# Nanobody substitutions against S-adenosyl-L-homocysteine hydrolase

A binder at this site must cover nonpolar side chains on helices and loops while satisfying the acidic groups scattered among them. The target is S-adenosyl-L-homocysteine hydrolase from Erythrobacteraceae, possibly a single domain of it. All structures and binding changes described here are computational predictions, not observations.

Target sequence: MAMLVGAAVPVHAASDYSSAEKLRKLDIMLMVTALRCRHGSQNFQRDYEKFSAAHNVTMQGAAKTLQASYATKAGAKGARRQLDTISVGMANRYGQGHPWLECAELKQVTQNLAADRDSSRLLAAADELLANSRPAKFAMKR

Starting nanobody: QVQLQESGGGLVQAGGSLRLSCAASGNIFAFIRIGWYRQAPGKEREFVAAIRILGKTNYADSVKGRFTISRDNAKNTVYLQMNSLKPEDTAVYYCASLTGRYWGQGTQVTVSS

The predicted pose of the binder on its target:
Amino acid sequence: MAMLVGAAVPVHAASDYSSAEKLRKLDIMLMVTALRCRHGSQNFQRDYEKFSAAHNVTMQGAAKTLQASYATKAGAKGARRQLDTISVGMANRYGQGHPWLECAELKQVTQNLAADRDSSRLLAAADELLANSRPAKFAMKR
Amino acid sequence: QVQLQESGGGLVQAGGSLRLSCAASGNIFAFIRIGWYRQAPGKEREFVAAIRILGKTNYADSVKGRFTISRDNAKNTVYLQMNSLKPEDTAVYYCASLTGRYWGQGTQVTVSS
């Protein structure tokens, strides 16, 4: 049988997260890191407020989509628990600082996202900014 | 979609110079950190240099002092200035985001003795 074994591998569109989940996580990451960076020369709380205002409809829509998706499977109480799990996980991951972005870089990124009302750009930004760990072969000194 | 495109490779004599360019499309240049990597025949891909969003740079020890990475945000482009080239710098040079999510197709650099 094995005539086209390698060519028969299914194509997978492996997404780490749904679009709504990525948007929710991006928002939480910026909020948590803005709090972490608030004491110093690179405070970007005001920039996060502008970001939040500029994308409020999109972020509220993402939160609703997540709640509805989780409630289909786990009911309303289960959906709340899953949303809380996301928030706790993000606070644990970013509460002591972003693993590879400094406060100055986060400020610049937040300013750029706040100035751009095109929400389609947010998903691409999330893909780059929410990396959970450095790739093993890309060591970059602090 | 983000695309990275290298240019500027070629054949050069030892001691010579080349400047590589990495043009980024997709309107997210301001959010990505870009590095240069190289792969010589029969060897693993290795880190060469990287530049962060606000311009902080890092270099592999083997190229420090000879190569300079820079970025021009107005042109959405990262450059690698390669001076004092040696035959051991011969490789395909790739630009990539530091997350590993976006890679160019590579440009050949050949340094003859």
């Amino acid at each position: 049988m094995a005539m086209l074994v390698g060519a028969a591998v299914p194509v997978h569109a492996a997404s780490d997260y749904s679009s709504a989940e990525k948007l929710r996580k991006l928002d939480i990451m910026l909020m948590v890191t803005a709090l972490r960076c608030r004491h110093g020369s690179q405070n970007f709380q005001r920039d996060y407020e502008k970001f939040s205002a500029a994308h409020n409809v999109t972020m509220q829509g993402a939160a609703k989509t997540l709640q509805a998706s989780y409630a289909t499977k786990a009911g309303a109480k289960g959906a709340r628990r899953q949303l809380d799990t996301i928030s706790v996980g993000m606070a644990n991951r970013y509460g002591q600082g972003h693993p590879w972005l400094e406060c100055a870089e986060l400020k610049q990124v937040t300013q750029n996202l706040a100035a751009d009302r095109d929400s389609s750009r947010l998903l691409a930004a999330a893909d780059e900014l929410l990396a959970n760990s450095r790739p093993a072969k890309f060591a970059m000194k602090r | 979609q983000v695309q990275l495109q290298e240019s500027g490779g070629g054949l050069v004599q030892a001691g010579g110079s080349l400047r590589l360019s990495c043009a980024a499309s997709g309107n997210i240049f301001a959010f990505i950190r870009i590095g240069w990597y190289r792969q010589a025949p029969g060897k693993e891909r290795e880190f060469v240099a990287a530049i962060r969003i606000l311009g902080k740079t890092n270099y592999a020890d083997s190229v420090k002092g000879r190569f300079t990475i820079s970025r021009d945000n107005a042109k959405n482009t990262v450059y690698l200035q390669m001076n004092s080239l040696k035959p051991e710098d011969t490789a395909v040079y790739y630009c990539a985001s530091l997350t590993g999510r976006y890679w160019g197709q590579g440009t050949q650099v050949t340094v003859s003795s």

Numbering is sequential along each chain and follows no antibody scheme. Residues belong to the nanobody unless marked as the target's. Each mutant is built on and compared with the reference, the best design so far.

## 1. Positions 29 and 101

With Phe29 to Leu in CDR1 and Arg101 to Lys in CDR3, the mutant is superior by the score and becomes the reference. Leu29 reaches target Asn112, whereas Phe had no stable partner. The salt bridge from position 101 moves from target Glu128 to Asp127, despite the like charge of target Lys22 nearby. The nanobody also shifts, and neither substitution can be credited alone.

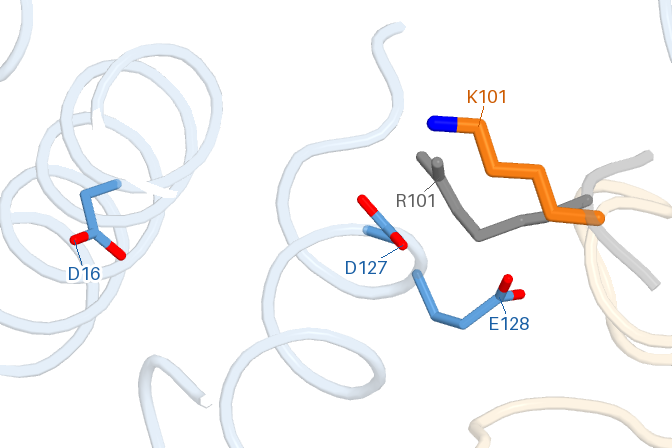
Arg101 to Lys near target Asp127 and Glu128, with the old side chain gray, the new one orange and target residues blue. The close-ups each come from a single predicted structure, whose polar contacts are dashed; the text follows the consensus of the predictions, so the two can differ.

## 2. Positions 54, 98 and 100

Leu54 to Phe, Leu98 to Ala and Gly100 to Phe give a far inferior mutant, with no reliable placement on the target. In the reference, CDR2's Leu54 lies against target Ala104, Glu105 and Gln108, and Leu98 against target Trp100 and Pro135. Crowding by either new ring, or lost packing at 98, could be responsible.

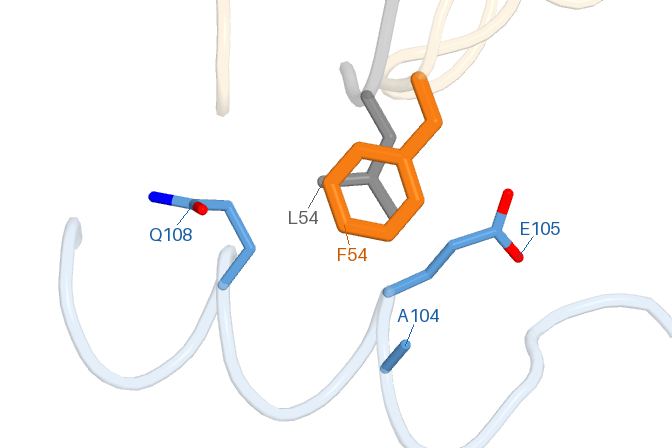
Leu54 to Phe beside target Ala104, Glu105 and Gln108.

## 3. Position 98

Leu98 to Arg is level with the reference by the score and is not kept. Arg still rests on target Trp100 and forms hydrogen bonds to the backbone of target Ser133 and Ala136. The shifted complex loses this position's contacts with target Pro135 and Glu128, so gains and losses plausibly cancel.

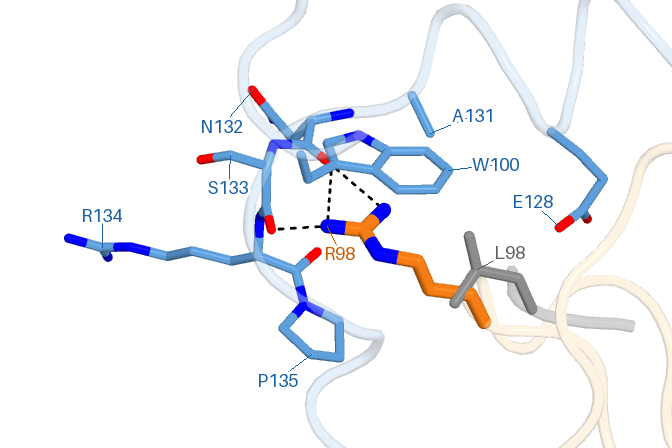
Leu98 to Arg near target Trp100, Ser133 and Pro135.

## 4. Positions 100 and 102

The mutant carrying Gly100 to Ala and Tyr102 to Leu is inferior by the score. Tyr102 lay against target Ala124 and hydrogen-bonded to target Asp127, while Gly100 grazed target Phe138. Neither replacement holds a contact, and Leu98 leaves target Trp100 as the nanobody moves. Either substitution could drive this rearrangement.

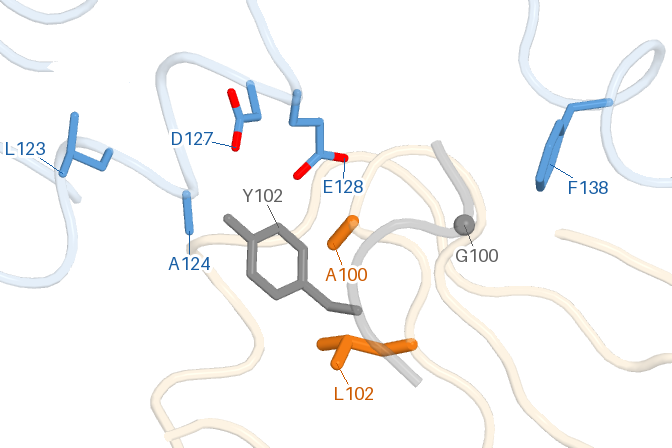
Tyr102 to Leu and Gly100 to Ala with target Ala124, Asp127 and Phe138.

## 5. Positions 98 and 99

Combining Leu98 to Arg with Thr99 to Ser is superior by the score, and both are carried forward. Ser99 retains both kinds of hydrogen bond to target Glu128, backbone and side chain, but not Thr's packing. Arg98 now bonds through its backbone to both target Glu128 and Ala136. Since Arg98 alone is neutral, Ser99 appears to make the difference in this pairing, perhaps by letting the loop settle.

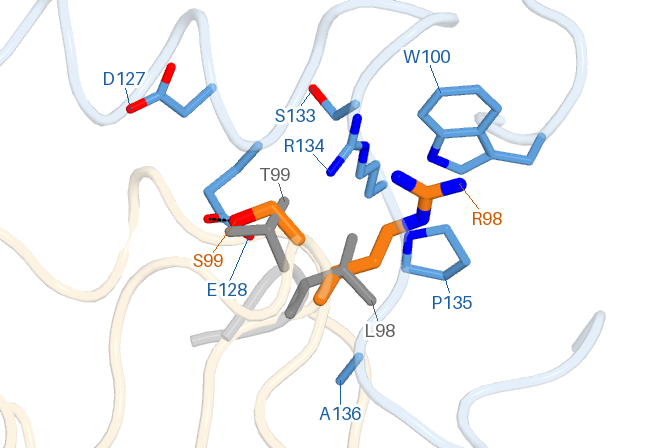
Leu98 to Arg and Thr99 to Ser near target Trp100, Glu128 and Ala136.

## 6. Positions 32 and 99

Ile32 to Leu with Ser99 to Arg is far inferior by the score, and the model finds no dependable complex. Ile32 touched target Leu101, and Ser99 bonded to target Glu128. Although Arg complements that acid in charge, it may be too long to replace a hydroxyl. The altered branching at 32 may also contribute.

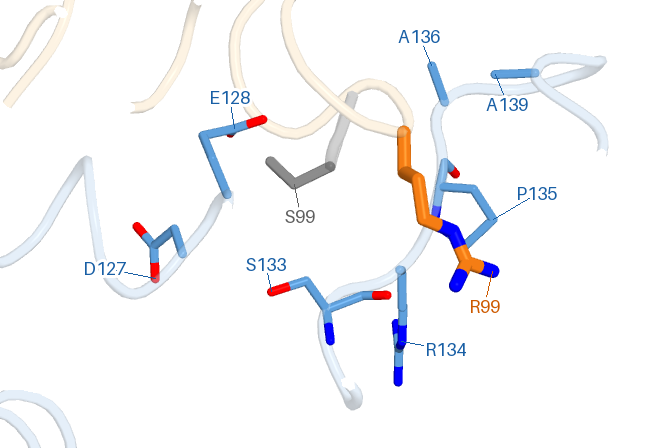
Ser99 to Arg, overlaid on the reference pose, near target Asp127 and Glu128.

## 7. Position 32

Ile32 to Pro proves far inferior by the score, leaving the binding mode uncertain. The substitution shortens the side chain that met target Leu101, removes a backbone NH and restricts the loop. CDR1 may be unable to accommodate this with its present neighbors.

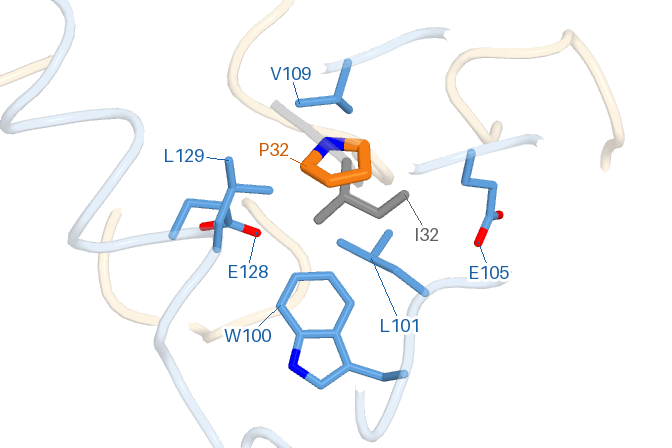
Ile32 to Pro among target Trp100, Leu101 and Leu129.

## 8. Positions 27, 29 and 102

Asn27 to Tyr, Leu29 to Gln and Tyr102 to His together are far inferior, and no trustworthy complex emerges. Asn27 only brushed the target, Leu29 lay against target Asn112, and Tyr102 bonded to target Asp127. Added bulk at 27 or polarity at 29 might disturb CDR1, but the three effects cannot be separated.

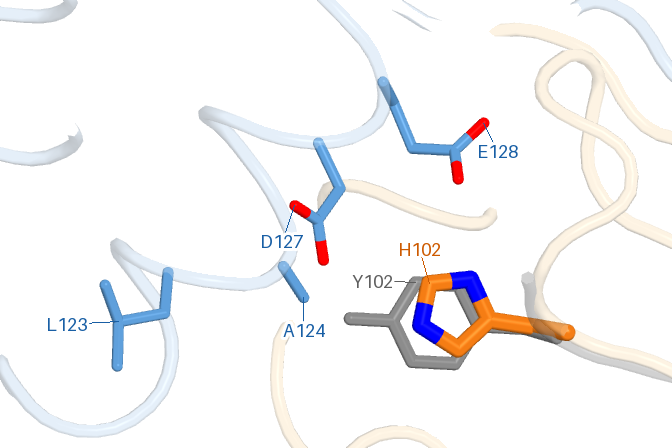
Tyr102 to His, overlaid on the reference pose, near target Ala124, Asp127 and Glu128.

## 9. Position 100

Gly100 to Lys makes the mutant far inferior by the score, with no well-defined docking. Gly100 scarcely contacts target Ala136, so lost contacts explain little. CDR3 may need glycine's small size or backbone freedom, consistent with the poorer mutants containing Ala or Phe here.

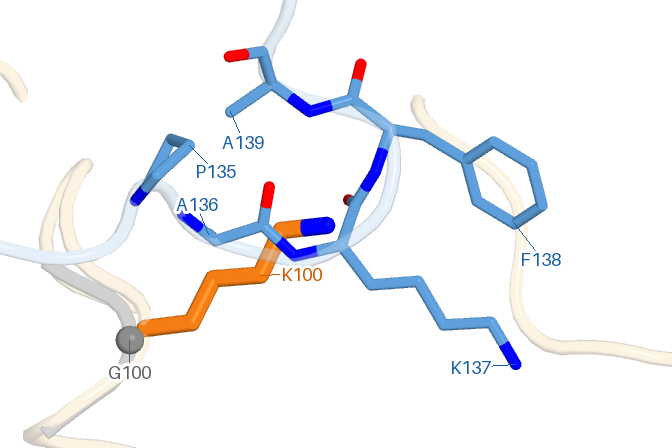
Gly100 to Lys, overlaid on the reference pose, beside target Ala136, Lys137 and Phe138.

## 10. Position 33

For Arg33 to Leu, the score is essentially unchanged and the reference stands. Leu reaches target Trp100, where Arg had no persistent contact. The nanobody shifts and Ile53 loses target Glu105, which may offset the new packing.

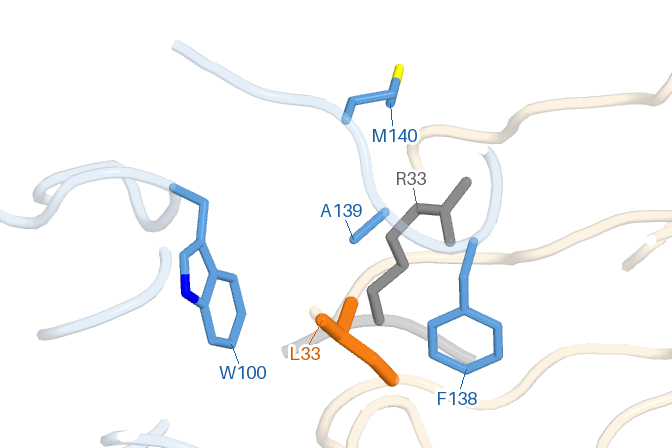
Arg33 to Leu near target Trp100 and Phe138.

## 11. Positions 52 and 97

Arg52 to Lys plus Ser97 to Thr is inferior by the score. Lys preserves the salt bridge to target Glu105 but lacks Arg's hydrogen bond to the backbone of target Trp100. Thr97 still bonds to target Glu128 and now presses against it. The missing bond or the extra methyl group could account for the shifted, less favorable complex.

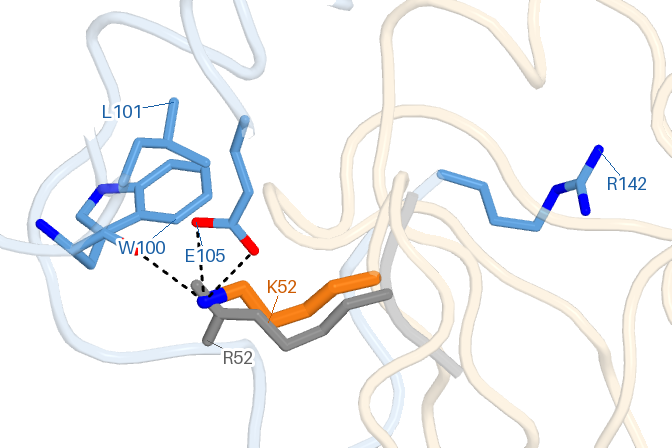
Arg52 to Lys beside target Trp100 and Glu105.

## 12. Positions 30, 32 and 53

Ala30 to Ile, Ile32 to Pro and Ile53 to Val yield a mutant that is superior by the score and replaces the reference. Ile30 meets target Leu113, which Ala hardly reached. Pro32 nestles against target Trp100, Glu128 and Leu129, while Val53 keeps Ile's partners, target Glu105, Gln108 and Val109. Pro32 alone is far inferior on the same background, so one or both companions probably permit the shift that seats its ring.

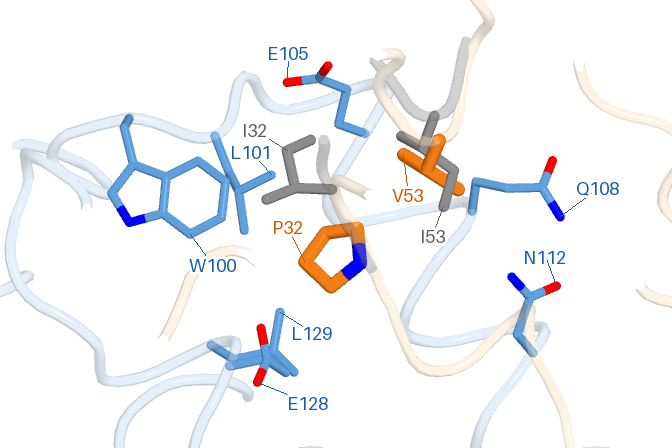
Ile32 to Pro and Ile53 to Val with target Trp100, Glu105, Gln108 and Leu129.

## 13. Position 98

By the score, Arg98 to His is superior, and it is adopted. His keeps the contacts with target Trp100 and Glu128, adds packing on target Pro135, and gains hydrogen bonds to the backbone of target Asn132 and Ala136. Its compact polar ring seems to unite the packing of Leu with the hydrogen bonding of Arg.

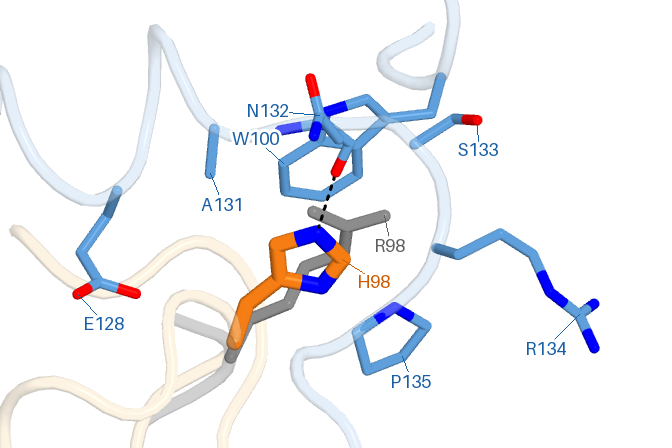
Arg98 to His among target Trp100, Asn132 and Pro135.

## 14. Positions 27 and 52

Asn27 to Ala with Arg52 to Lys is comparable by the score, and neither is retained. Ala27 gives up a hydrogen bond to target Asp116 but still touches target Arg121. Here Lys52 maintains both the salt bridge to target Glu105 and the bond to the backbone of target Trp100, suggesting that either cation can serve when it makes both.

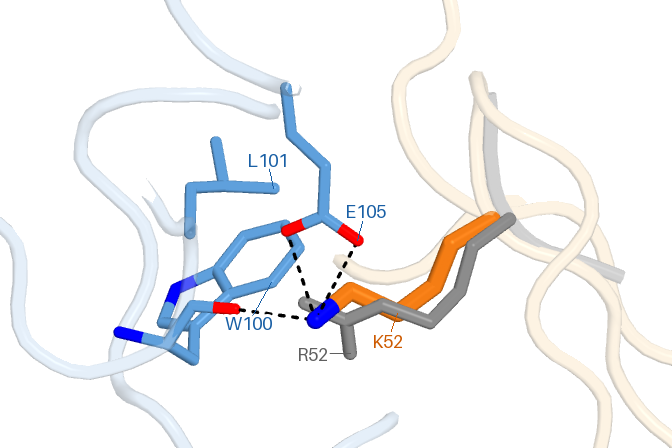
Arg52 to Lys with target Trp100, Leu101 and Glu105.

## 15. Positions 27, 32 and 99

The combination of Asn27 to Leu, Pro32 to Thr and Ser99 to Glu is far inferior and cannot be placed with confidence. Leu cannot reproduce Asn's bond to target Asp116, and Thr replaces a well-packed ring. Glu99 would face target Glu128, making charge repulsion a plausible but untested cause.

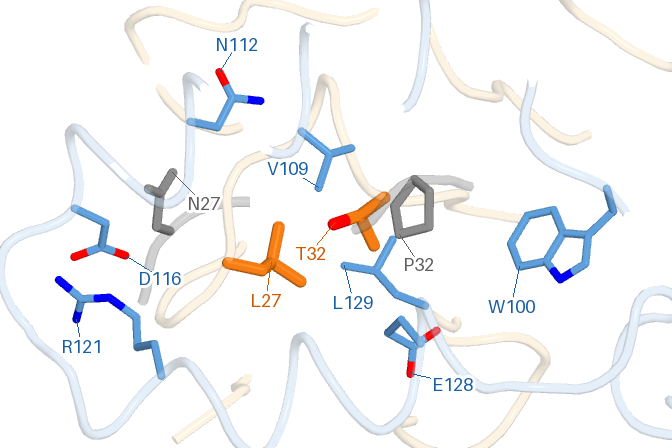
Pro32 to Thr and Asn27 to Leu, overlaid on the reference pose, near target Trp100, Asp116 and Leu129.

## 16. Positions 33 and 99

Arg33 to Tyr and Ser99 to Arg produce a mutant far inferior by the score. Tyr33 touches target Pro135, as Arg does in this reference. Arg99 abandons target Glu128 for target Ala131 and Ser133, and Pro32 loses target Leu101. The broken hydrogen bonds to the glutamate are the likelier cause, although Tyr33 is not tested alone.

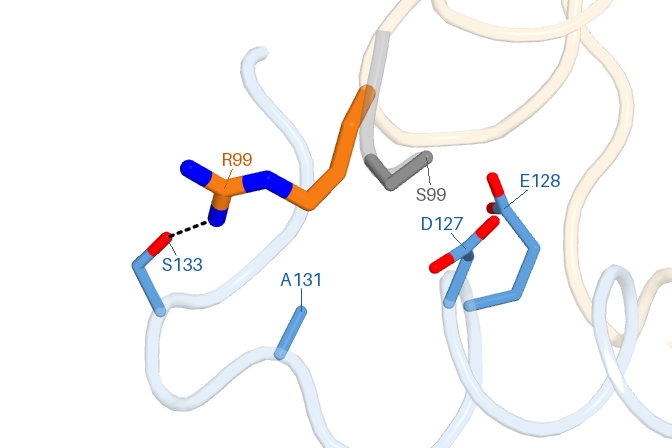
Arg replacing Ser99 near target Glu128, Ala131 and Ser133.

## 17. Positions 26 and 102

Gly26 to Asn with Tyr102 to Thr leaves the score about even, so the reference remains. Asn26 firms up a marginal contact with target Arg121, while Thr102 loses Tyr's contacts with target Ala124, Asp127 and Glu128. Either the gain compensates or Tyr102 contributes less than its contacts suggest.

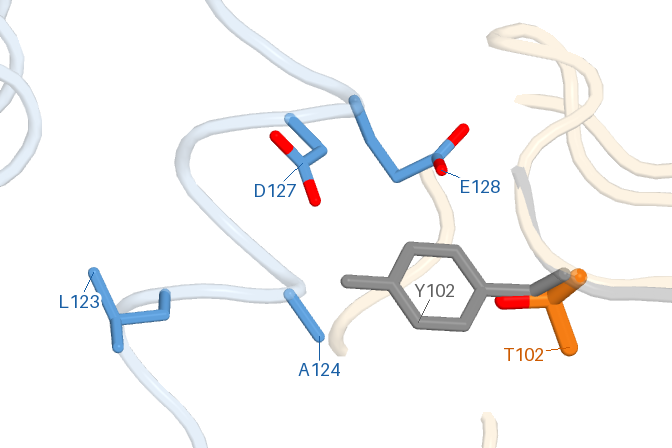
Tyr102 to Thr beside target Ala124, Asp127 and Glu128.

## The resulting design and what the site favors

Mutant 13 is the best overall, far superior to the start by the score and with a confidently predicted interface. It carries Leu29, Ile30, Pro32, Val53, His98, Ser99 and Lys101.

Final sequence: QVQLQESGGGLVQAGGSLRLSCAASGNILIFPRIGWYRQAPGKEREFVAAIRVLGKTNYADSVKGRFTISRDNAKNTVYLQMNSLKPEDTAVYYCASHSGKYWGQGTQVTVSS

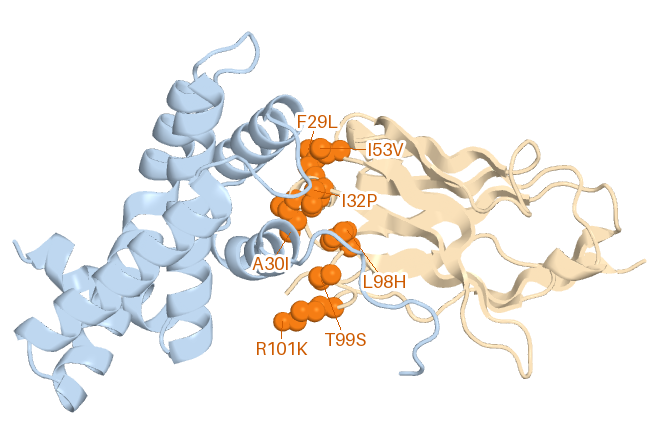
The final complex, with the target pale blue, the nanobody pale orange and side chains that differ from the start as orange spheres.

The predictions favor nonpolar CDR1 side chains fitted as a group: Leu29 on target Asn112, Ile30 on target Leu113, and Pro32 against target Trp100, Leu101 and Leu129. Proline is favored only alongside Ile30 and Val53. In CDR2, aliphatic residues at 53 and 54 cover the target helix around Gln108, and a cation at 52 pairs with target Glu105 while bonding to the target backbone.

In CDR3, the predictions favor small hydroxyl residues at 97 and 99 for target Glu128, His98 against target Trp100 and Pro135, and Lys101 for target Asp127. Positions 27, 33 and 102 tolerate some change. The features to avoid are a long charged side chain at 99, any side chain at Gly100, and proline at 32 without supporting substitutions.